Biochemist: The target is a DUF3365 domain-containing protein from a Xanthomonadales bacterium.

Target sequence: MKHILPALALLALSLNTHGGQQNDVTAAKSAIKEFAGALQAELKTAMQAGGPVAAIGVCNTQAPQIAEEVSSAHGMKLSRVSLKNRSPGNVPSAWQTAVLEKFEVRKAAGEDVGSLAWSETASVDGGQEFRFMKAIPTGGICLTCHGVTIAPDVKQQLAALYPEDRATGFSEGDIRGAFVVTKSLD

Starting minibinder sequence: QNLAAMMAELEEMMEELVAEYEEFLKEAAENGIPEDSEEYQKEKEEFNEKFDEMFDAMDELWDAMFQ

Folding the sequences together gives this model.
Amino acid sequence: MKHILPALALLALSLNTHGGQQNDVTAAKSAIKEFAGALQAELKTAMQAGGPVAAIGVCNTQAPQIAEEVSSAHGMKLSRVSLKNRSPGNVPSAWQTAVLEKFEVRKAAGEDVGSLAWSETASVDGGQEFRFMKAIPTGGICLTCHGVTIAPDVKQQLAALYPEDRATGFSEGDIRGAFVVTKSLD
Amino acid sequence: QNLAAMMAELEEMMEELVAEYEEFLKEAAENGIPEDSEEYQKEKEEFNEKFDEMFDAMDELWDAMFQ
């Protein structure tokens, strides 16, 4: 009889301490999966209508809009960053750069790039911020835009749309970049 | 599962499919095959089925990444 009361108290403490962060990790993964699904649907439609050239247009024009829609739906900020930028808007911040460097260390230690994720709750001005990053391997969601040099038309389209494109220096198995999800907790 | 091997396979499938599709477009233009012809639409449907298989493989890849 007396053994039940201590177990209930421990369970309550566990739920209060871990439930919030684990719920945010689950929500961040759900947001990224929802983004990937929506982007894949637009890529599929474009590929069927106009092939790889049309699909590049989806990556350039619709991917940012989908990220905004998913962010609003989940109450989180979803973005993408890269160590070798295709677009100036994808430059990582200082803490995001540090996490990307940690991903490179974990890759060098033998971890599968497709499994690399990281999260933390950080103290920021005005409260706390949930932070989540998921590595994007080369050959990720925008395969036709970056990791595939298959047709002169695709290569020419990339050069025209992204004149400062640095992403073409990636090899198979490299870390392309990361998804970044943040949420203000207070 | 080996996520690097899944990525390499998907990338290879994409490269092959895109090359075949562009060759089809070139042949259709050279032979004067109209886009609204039964011949053209049959070939396009076959490519769309292959694109669907590629996107199914993408979905499986994303599921594996979030296990």

Structural biologist: All the structures and outcomes here are computed by a prediction model, and real binding may differ.

Biochemist: What does F55W do in the binder's second helix?

Structural biologist: F55 has no contacts to cite, since the starting binder cannot be placed reliably on the target. The edit is predicted to be neutral. The larger aromatic ring leaves the placement unresolved, and the parent sequence stays as it is.

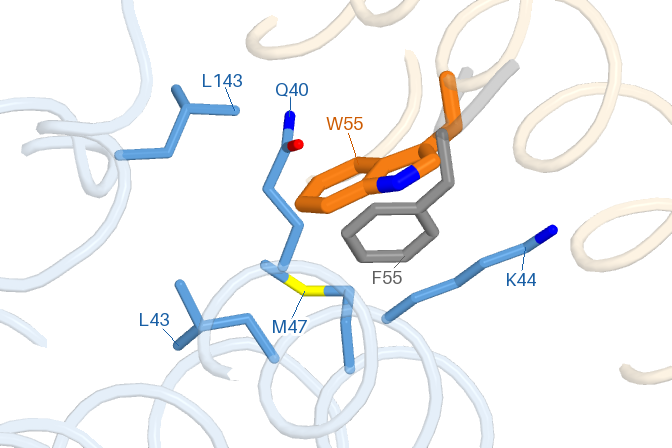
F55W near target Q40, L43, K44 and M47, with the old side chain gray, the new one orange and target residues blue. The close-ups each come from a single predicted structure, whose polar contacts are dashed; the text follows the consensus of the predictions, so the two can differ.

Biochemist: How about E11D + W62I, one in each helix, where neither old residue has a known partner?

Structural biologist: The calculation favors this pair, and it becomes the parent sequence. The binder now takes a definite position, with D11 against target G139 and I62 against target A36. Smaller side chains may let the helices sit closer, though neither edit can be credited alone.

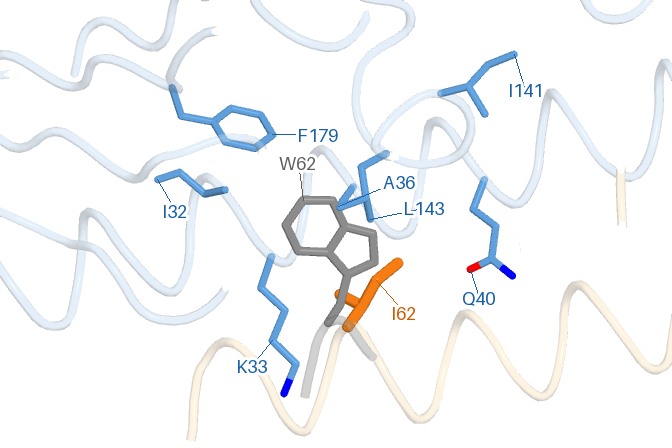
W62I with target I32, K33, A36 and Q40.

Biochemist: D59, in the second helix, only grazes target Q40. What happens with D59M?

Structural biologist: It is predicted to be harmless, with no real gain, so it is not kept. Methionine also just grazes Q40. Elsewhere, binder V18 picks up target M47 while binder F55 loses target L43, among other exchanges. Position 59 seems too peripheral for its chemistry to matter much.

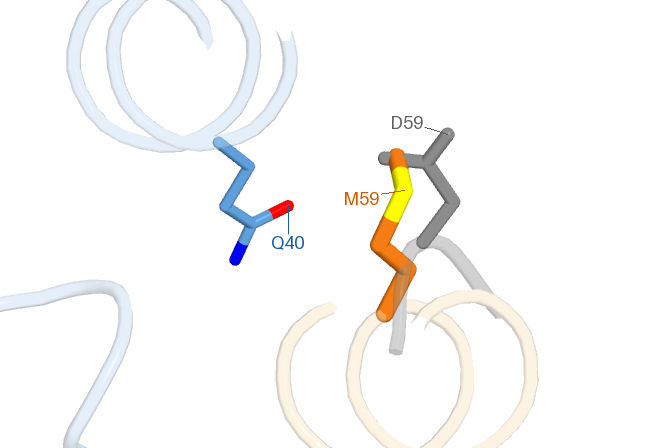
D59M beside target Q40.

Biochemist: Binder N48, in the same helix, rests against target Q48. What about N48R?

Structural biologist: That edit is predicted to be harmful and is dropped. The binder no longer has a dependable placement. Arginine's length or positive charge may be a poor fit beside Q48.

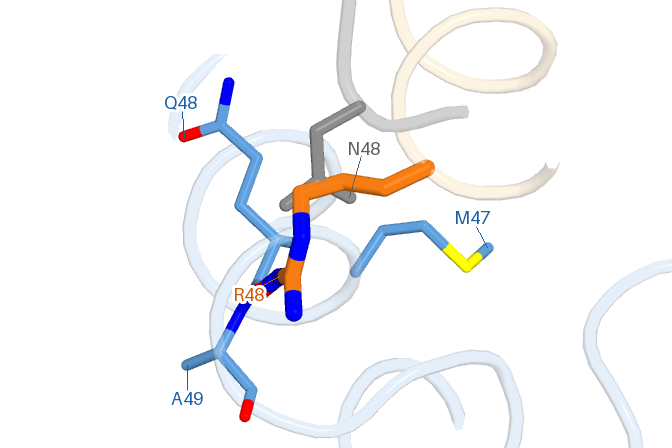
N48R with target M47, Q48 and A49.

Biochemist: Take E12W + F66Y. E12, in the first helix, lies near the like-charged target E172, and F66, ending the second, touches target I32, K33 and K134.

Structural biologist: The calculation disfavors the mutant, and its position becomes uncertain. Any relief of charge repulsion is apparently outweighed, perhaps by tryptophan's bulk or by a hydroxyl entering a nonpolar contact. The parent sequence stands.

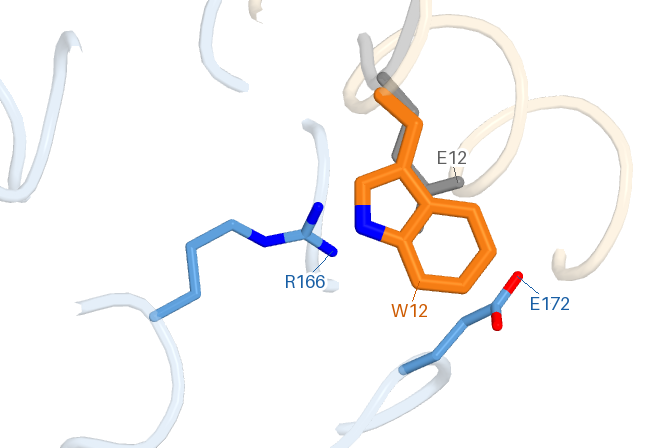
E12W overlaid on the parent sequence's pose, with target R166 and E172.

Biochemist: Back to binder N48, against target Q48: how does N48D fare?

Structural biologist: It is predicted to be very helpful and joins the parent sequence. D48 still touches Q48, and its backbone now hydrogen-bonds to it. Binder Y21 and K44 gain hydrogen bonds to Q48's backbone, and binder V18 meets target M47, although contacts with target P52 and P137 are lost. Aspartate matches asparagine in size, so negative charge probably helps seat this region, which also fits the arginine result.

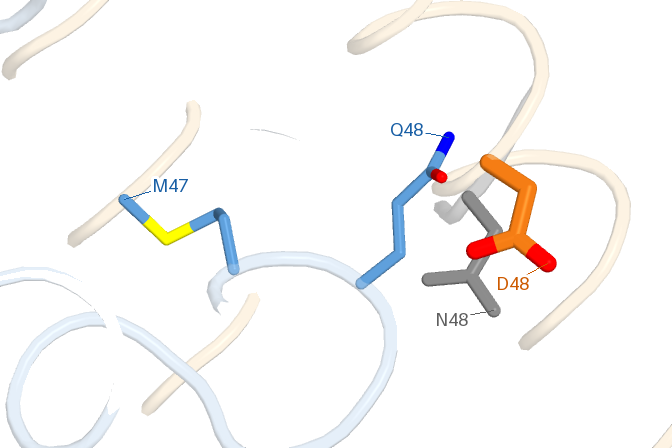
N48D with target M47 and Q48.

Biochemist: What about N2T + Y21F? The backbone of N2, in the opening loop, hydrogen-bonds to target D112. Y21, in the first helix, bonds to target Q48's backbone and touches target G51.

Structural biologist: This pair is predicted to be harmful and is set aside. T2 touches D112 without the hydrogen bond, and F21 has no lasting target contact. Phenylalanine lacks the hydroxyl that probably tethers the ring, a plausible cause, though the edits are not separated.

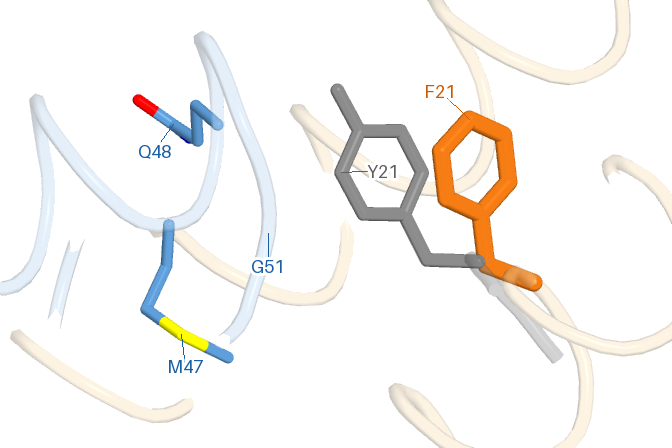
Y21F with target M47, Q48 and G51.

Biochemist: Consider Q1N + I62K. The terminal Q1 brushes target D112, while I62 lies on target A36, Q40 and L143.

Structural biologist: The calculation strongly disfavors this mutant, so it is discarded. No reliable complex emerges. Putting lysine's charge on a largely nonpolar patch looks more costly than shortening a terminal residue, but that is an inference.

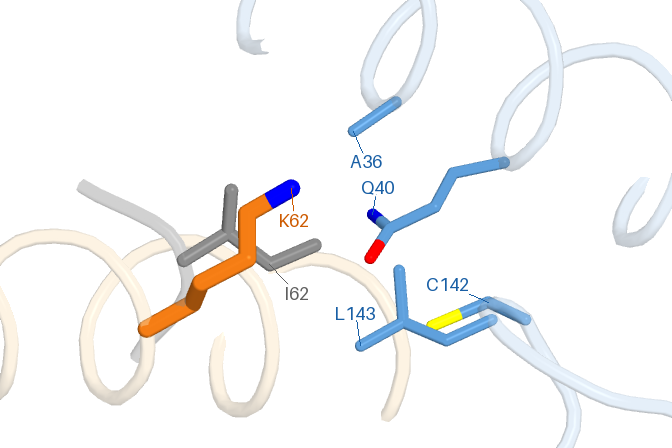
I62K overlaid on the parent sequence's pose, with target A36, Q40, C142 and L143.

Biochemist: And D11S + F55I? D11 touches target G139 and hydrogen-bonds to target G140's backbone. F55 covers target Q40, L43, K44 and C142.

Structural biologist: Together they are predicted to be very harmful, and neither is kept. S11 retains G139 but loses the bond, while I55 no longer reaches L43 or C142. Binder Y21, F51 and D52 also lose their hold on target Q48. Both replacements may simply be too short.

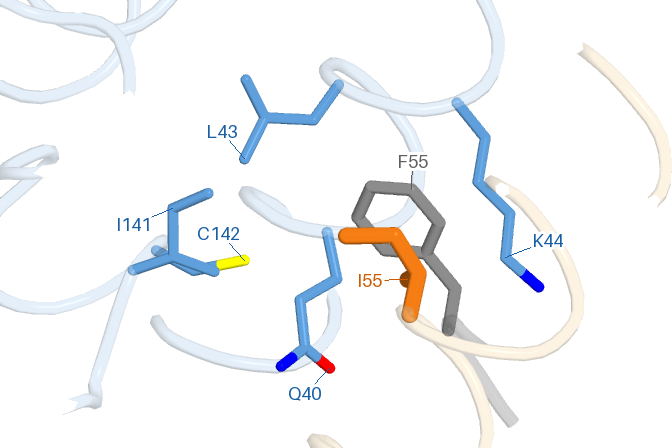
F55I with target Q40, L43, K44 and C142.

Biochemist: L3 begins the first helix, touching target D112 and G114, with its backbone hydrogen-bonded to D112. What does L3R do?

Structural biologist: It is heavily disfavored by the calculation, and leucine stays. R3 keeps the backbone bond and G114, and adds a hydrogen bond to target S115, but stops packing against D112 and forms no salt bridge. At the binder's other end, M65 loses target K134 and F66 trades target K29 for F179. Arginine may disturb how the neighboring helix ends sit together.

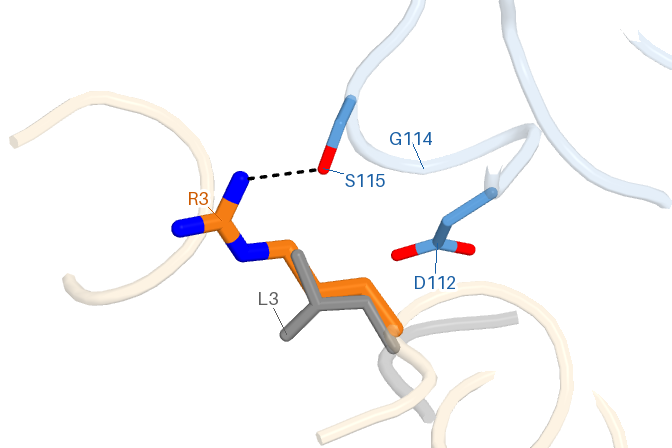
L3R with target D112, G114 and S115.

Biochemist: What of N2T + M58K? N2 has its backbone bond to target D112, and M58, in the second helix, lies against target Q40, G140 and C142.

Structural biologist: The pair is predicted to be helpful, and both edits enter the parent sequence. T2 again rests on D112. K58 exchanges methionine's packing for a hydrogen bond to target G139's backbone. Binder M7 regains target P137, while binder D59 loses a bond to Q40. Lysine's amine may suit an exposed loop carbonyl, though its share is not isolated. Since N2T is tolerated here, Y21F looks the likelier source of the earlier loss.

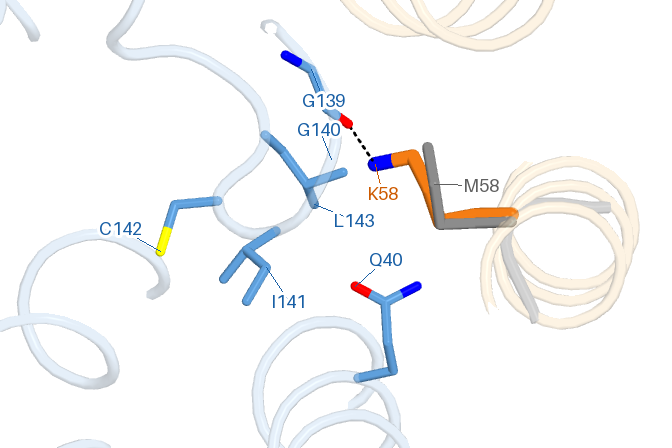
M58K with target Q40, G139, G140 and C142.

Biochemist: How does K50M + I62M go? K50, in the second helix, has no regular target partner, and I62 sits on target A36 and Q40.

Structural biologist: The calculation disfavors it, leaving the parent sequence unchanged. M50 finds no partner either, and M62 only skims target A36, Q40 and F179. Compact, branched isoleucine may fit better than flexible methionine, though K50M could contribute.

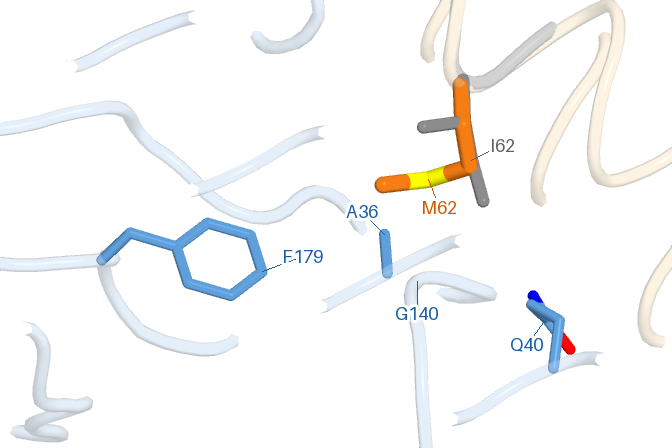
I62M with target A36, Q40, G140 and F179.

Biochemist: T2 rests on target D112. What about T2S?

Structural biologist: The edit is predicted to be harmless but brings no advantage, so threonine remains. Serine makes only faint contact with D112, suggesting that the missing methyl group contributes little.

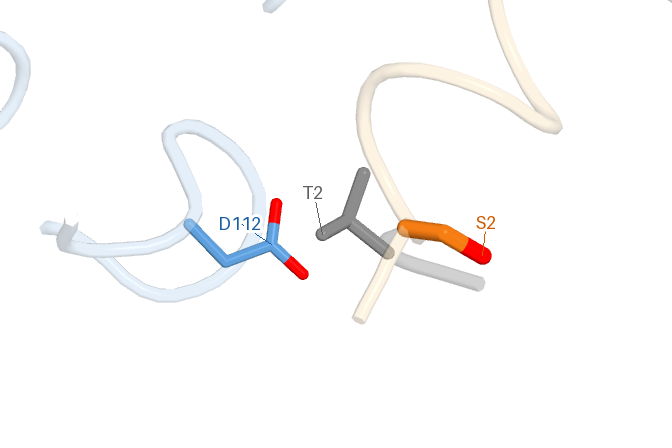
T2S beside target D112.

Biochemist: E15, midway along the first helix, lightly touches target L143 and G147. What happens with E15G?

Structural biologist: It is predicted to be very harmful and is not adopted. G15 makes no consistent contact. Binder M7 loses target P137 and binder Y21 loses target Q48 and G51, although binder D63 gains a salt bridge to target K33. Glutamate's own faint contacts hardly explain this; glycine probably destabilizes the helix carrying M7 and Y21.

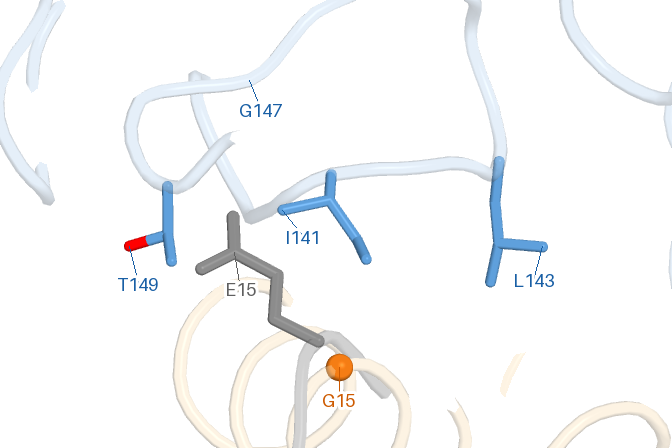
E15G with target I141, L143, G147 and T149.

Biochemist: And L25G + F51R? L25, in the first helix, brushes target G51, while F51, in the second, lies on target M47 and Q48.

Structural biologist: The calculation strongly disfavors the mutant, which loses any clear placement and is dropped. Glycine may weaken the helix, and arginine puts a charge where a ring met methionine. Either could be responsible.

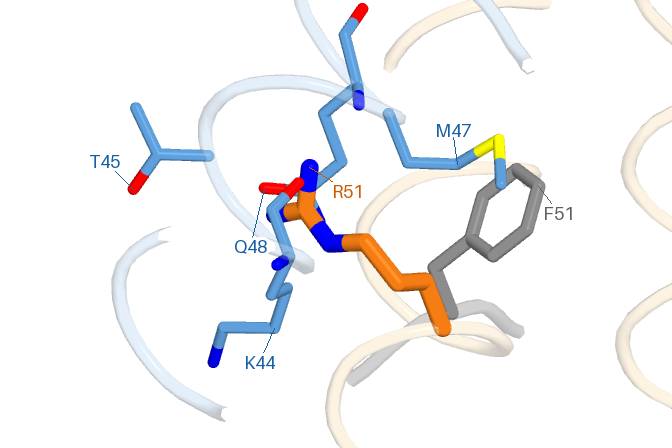
F51R overlaid on the parent sequence's pose, with target K44, T45, M47 and Q48.

Biochemist: Which design comes out best overall?

Structural biologist: The one carrying N2T + E11D + N48D + M58K + W62I. It is strongly favored over the start and has a confidently predicted interface.

Final sequence: QTLAAMMAELDEMMEELVAEYEEFLKEAAENGIPEDSEEYQKEKEEFDEKFDEMFDAKDELIDAMFQ

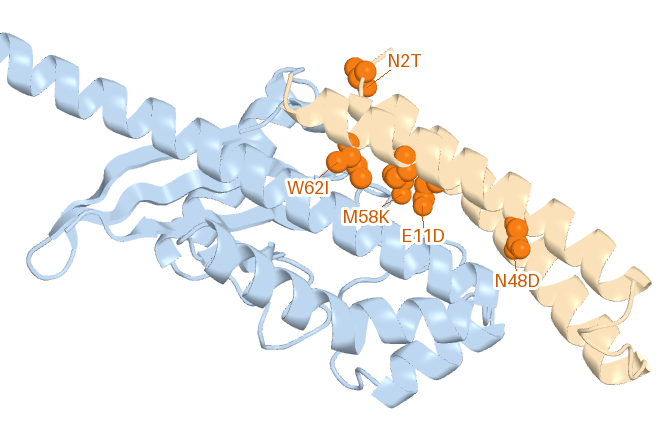
The whole final complex, with the target pale blue, the binder pale orange and side chains that differ from the start as orange spheres.

Biochemist: So what does this target want from a binder?

Structural biologist: The predictions favor hydrophobic side chains along the target's helical face: binder V18 and F51 on M47, aromatic F55 on Q40, L43 and K44, branched I62 on A36, and F66 on I32 and its neighbors. Binder M7 and M65 cover target P137.

Polar groups complete the fit. Aspartate at binder position 48 is the clearest single gain. Binder Y21, K44, D48 and D52 hydrogen-bond to target Q48, and D52 also forms a salt bridge with target K44. Binder D11 and K58 meet the target loop at G139, while the backbones of binder L3 and A4 hold target D112.

The calculations argue against arginine at binder positions 3 and 48 and glycine at 15. Less certainly, because those edits come in pairs, they discourage charge at 51 or 62, a smaller side chain at 55, and removing the hydroxyl at 21. Positions 2 and 59 appear more forgiving.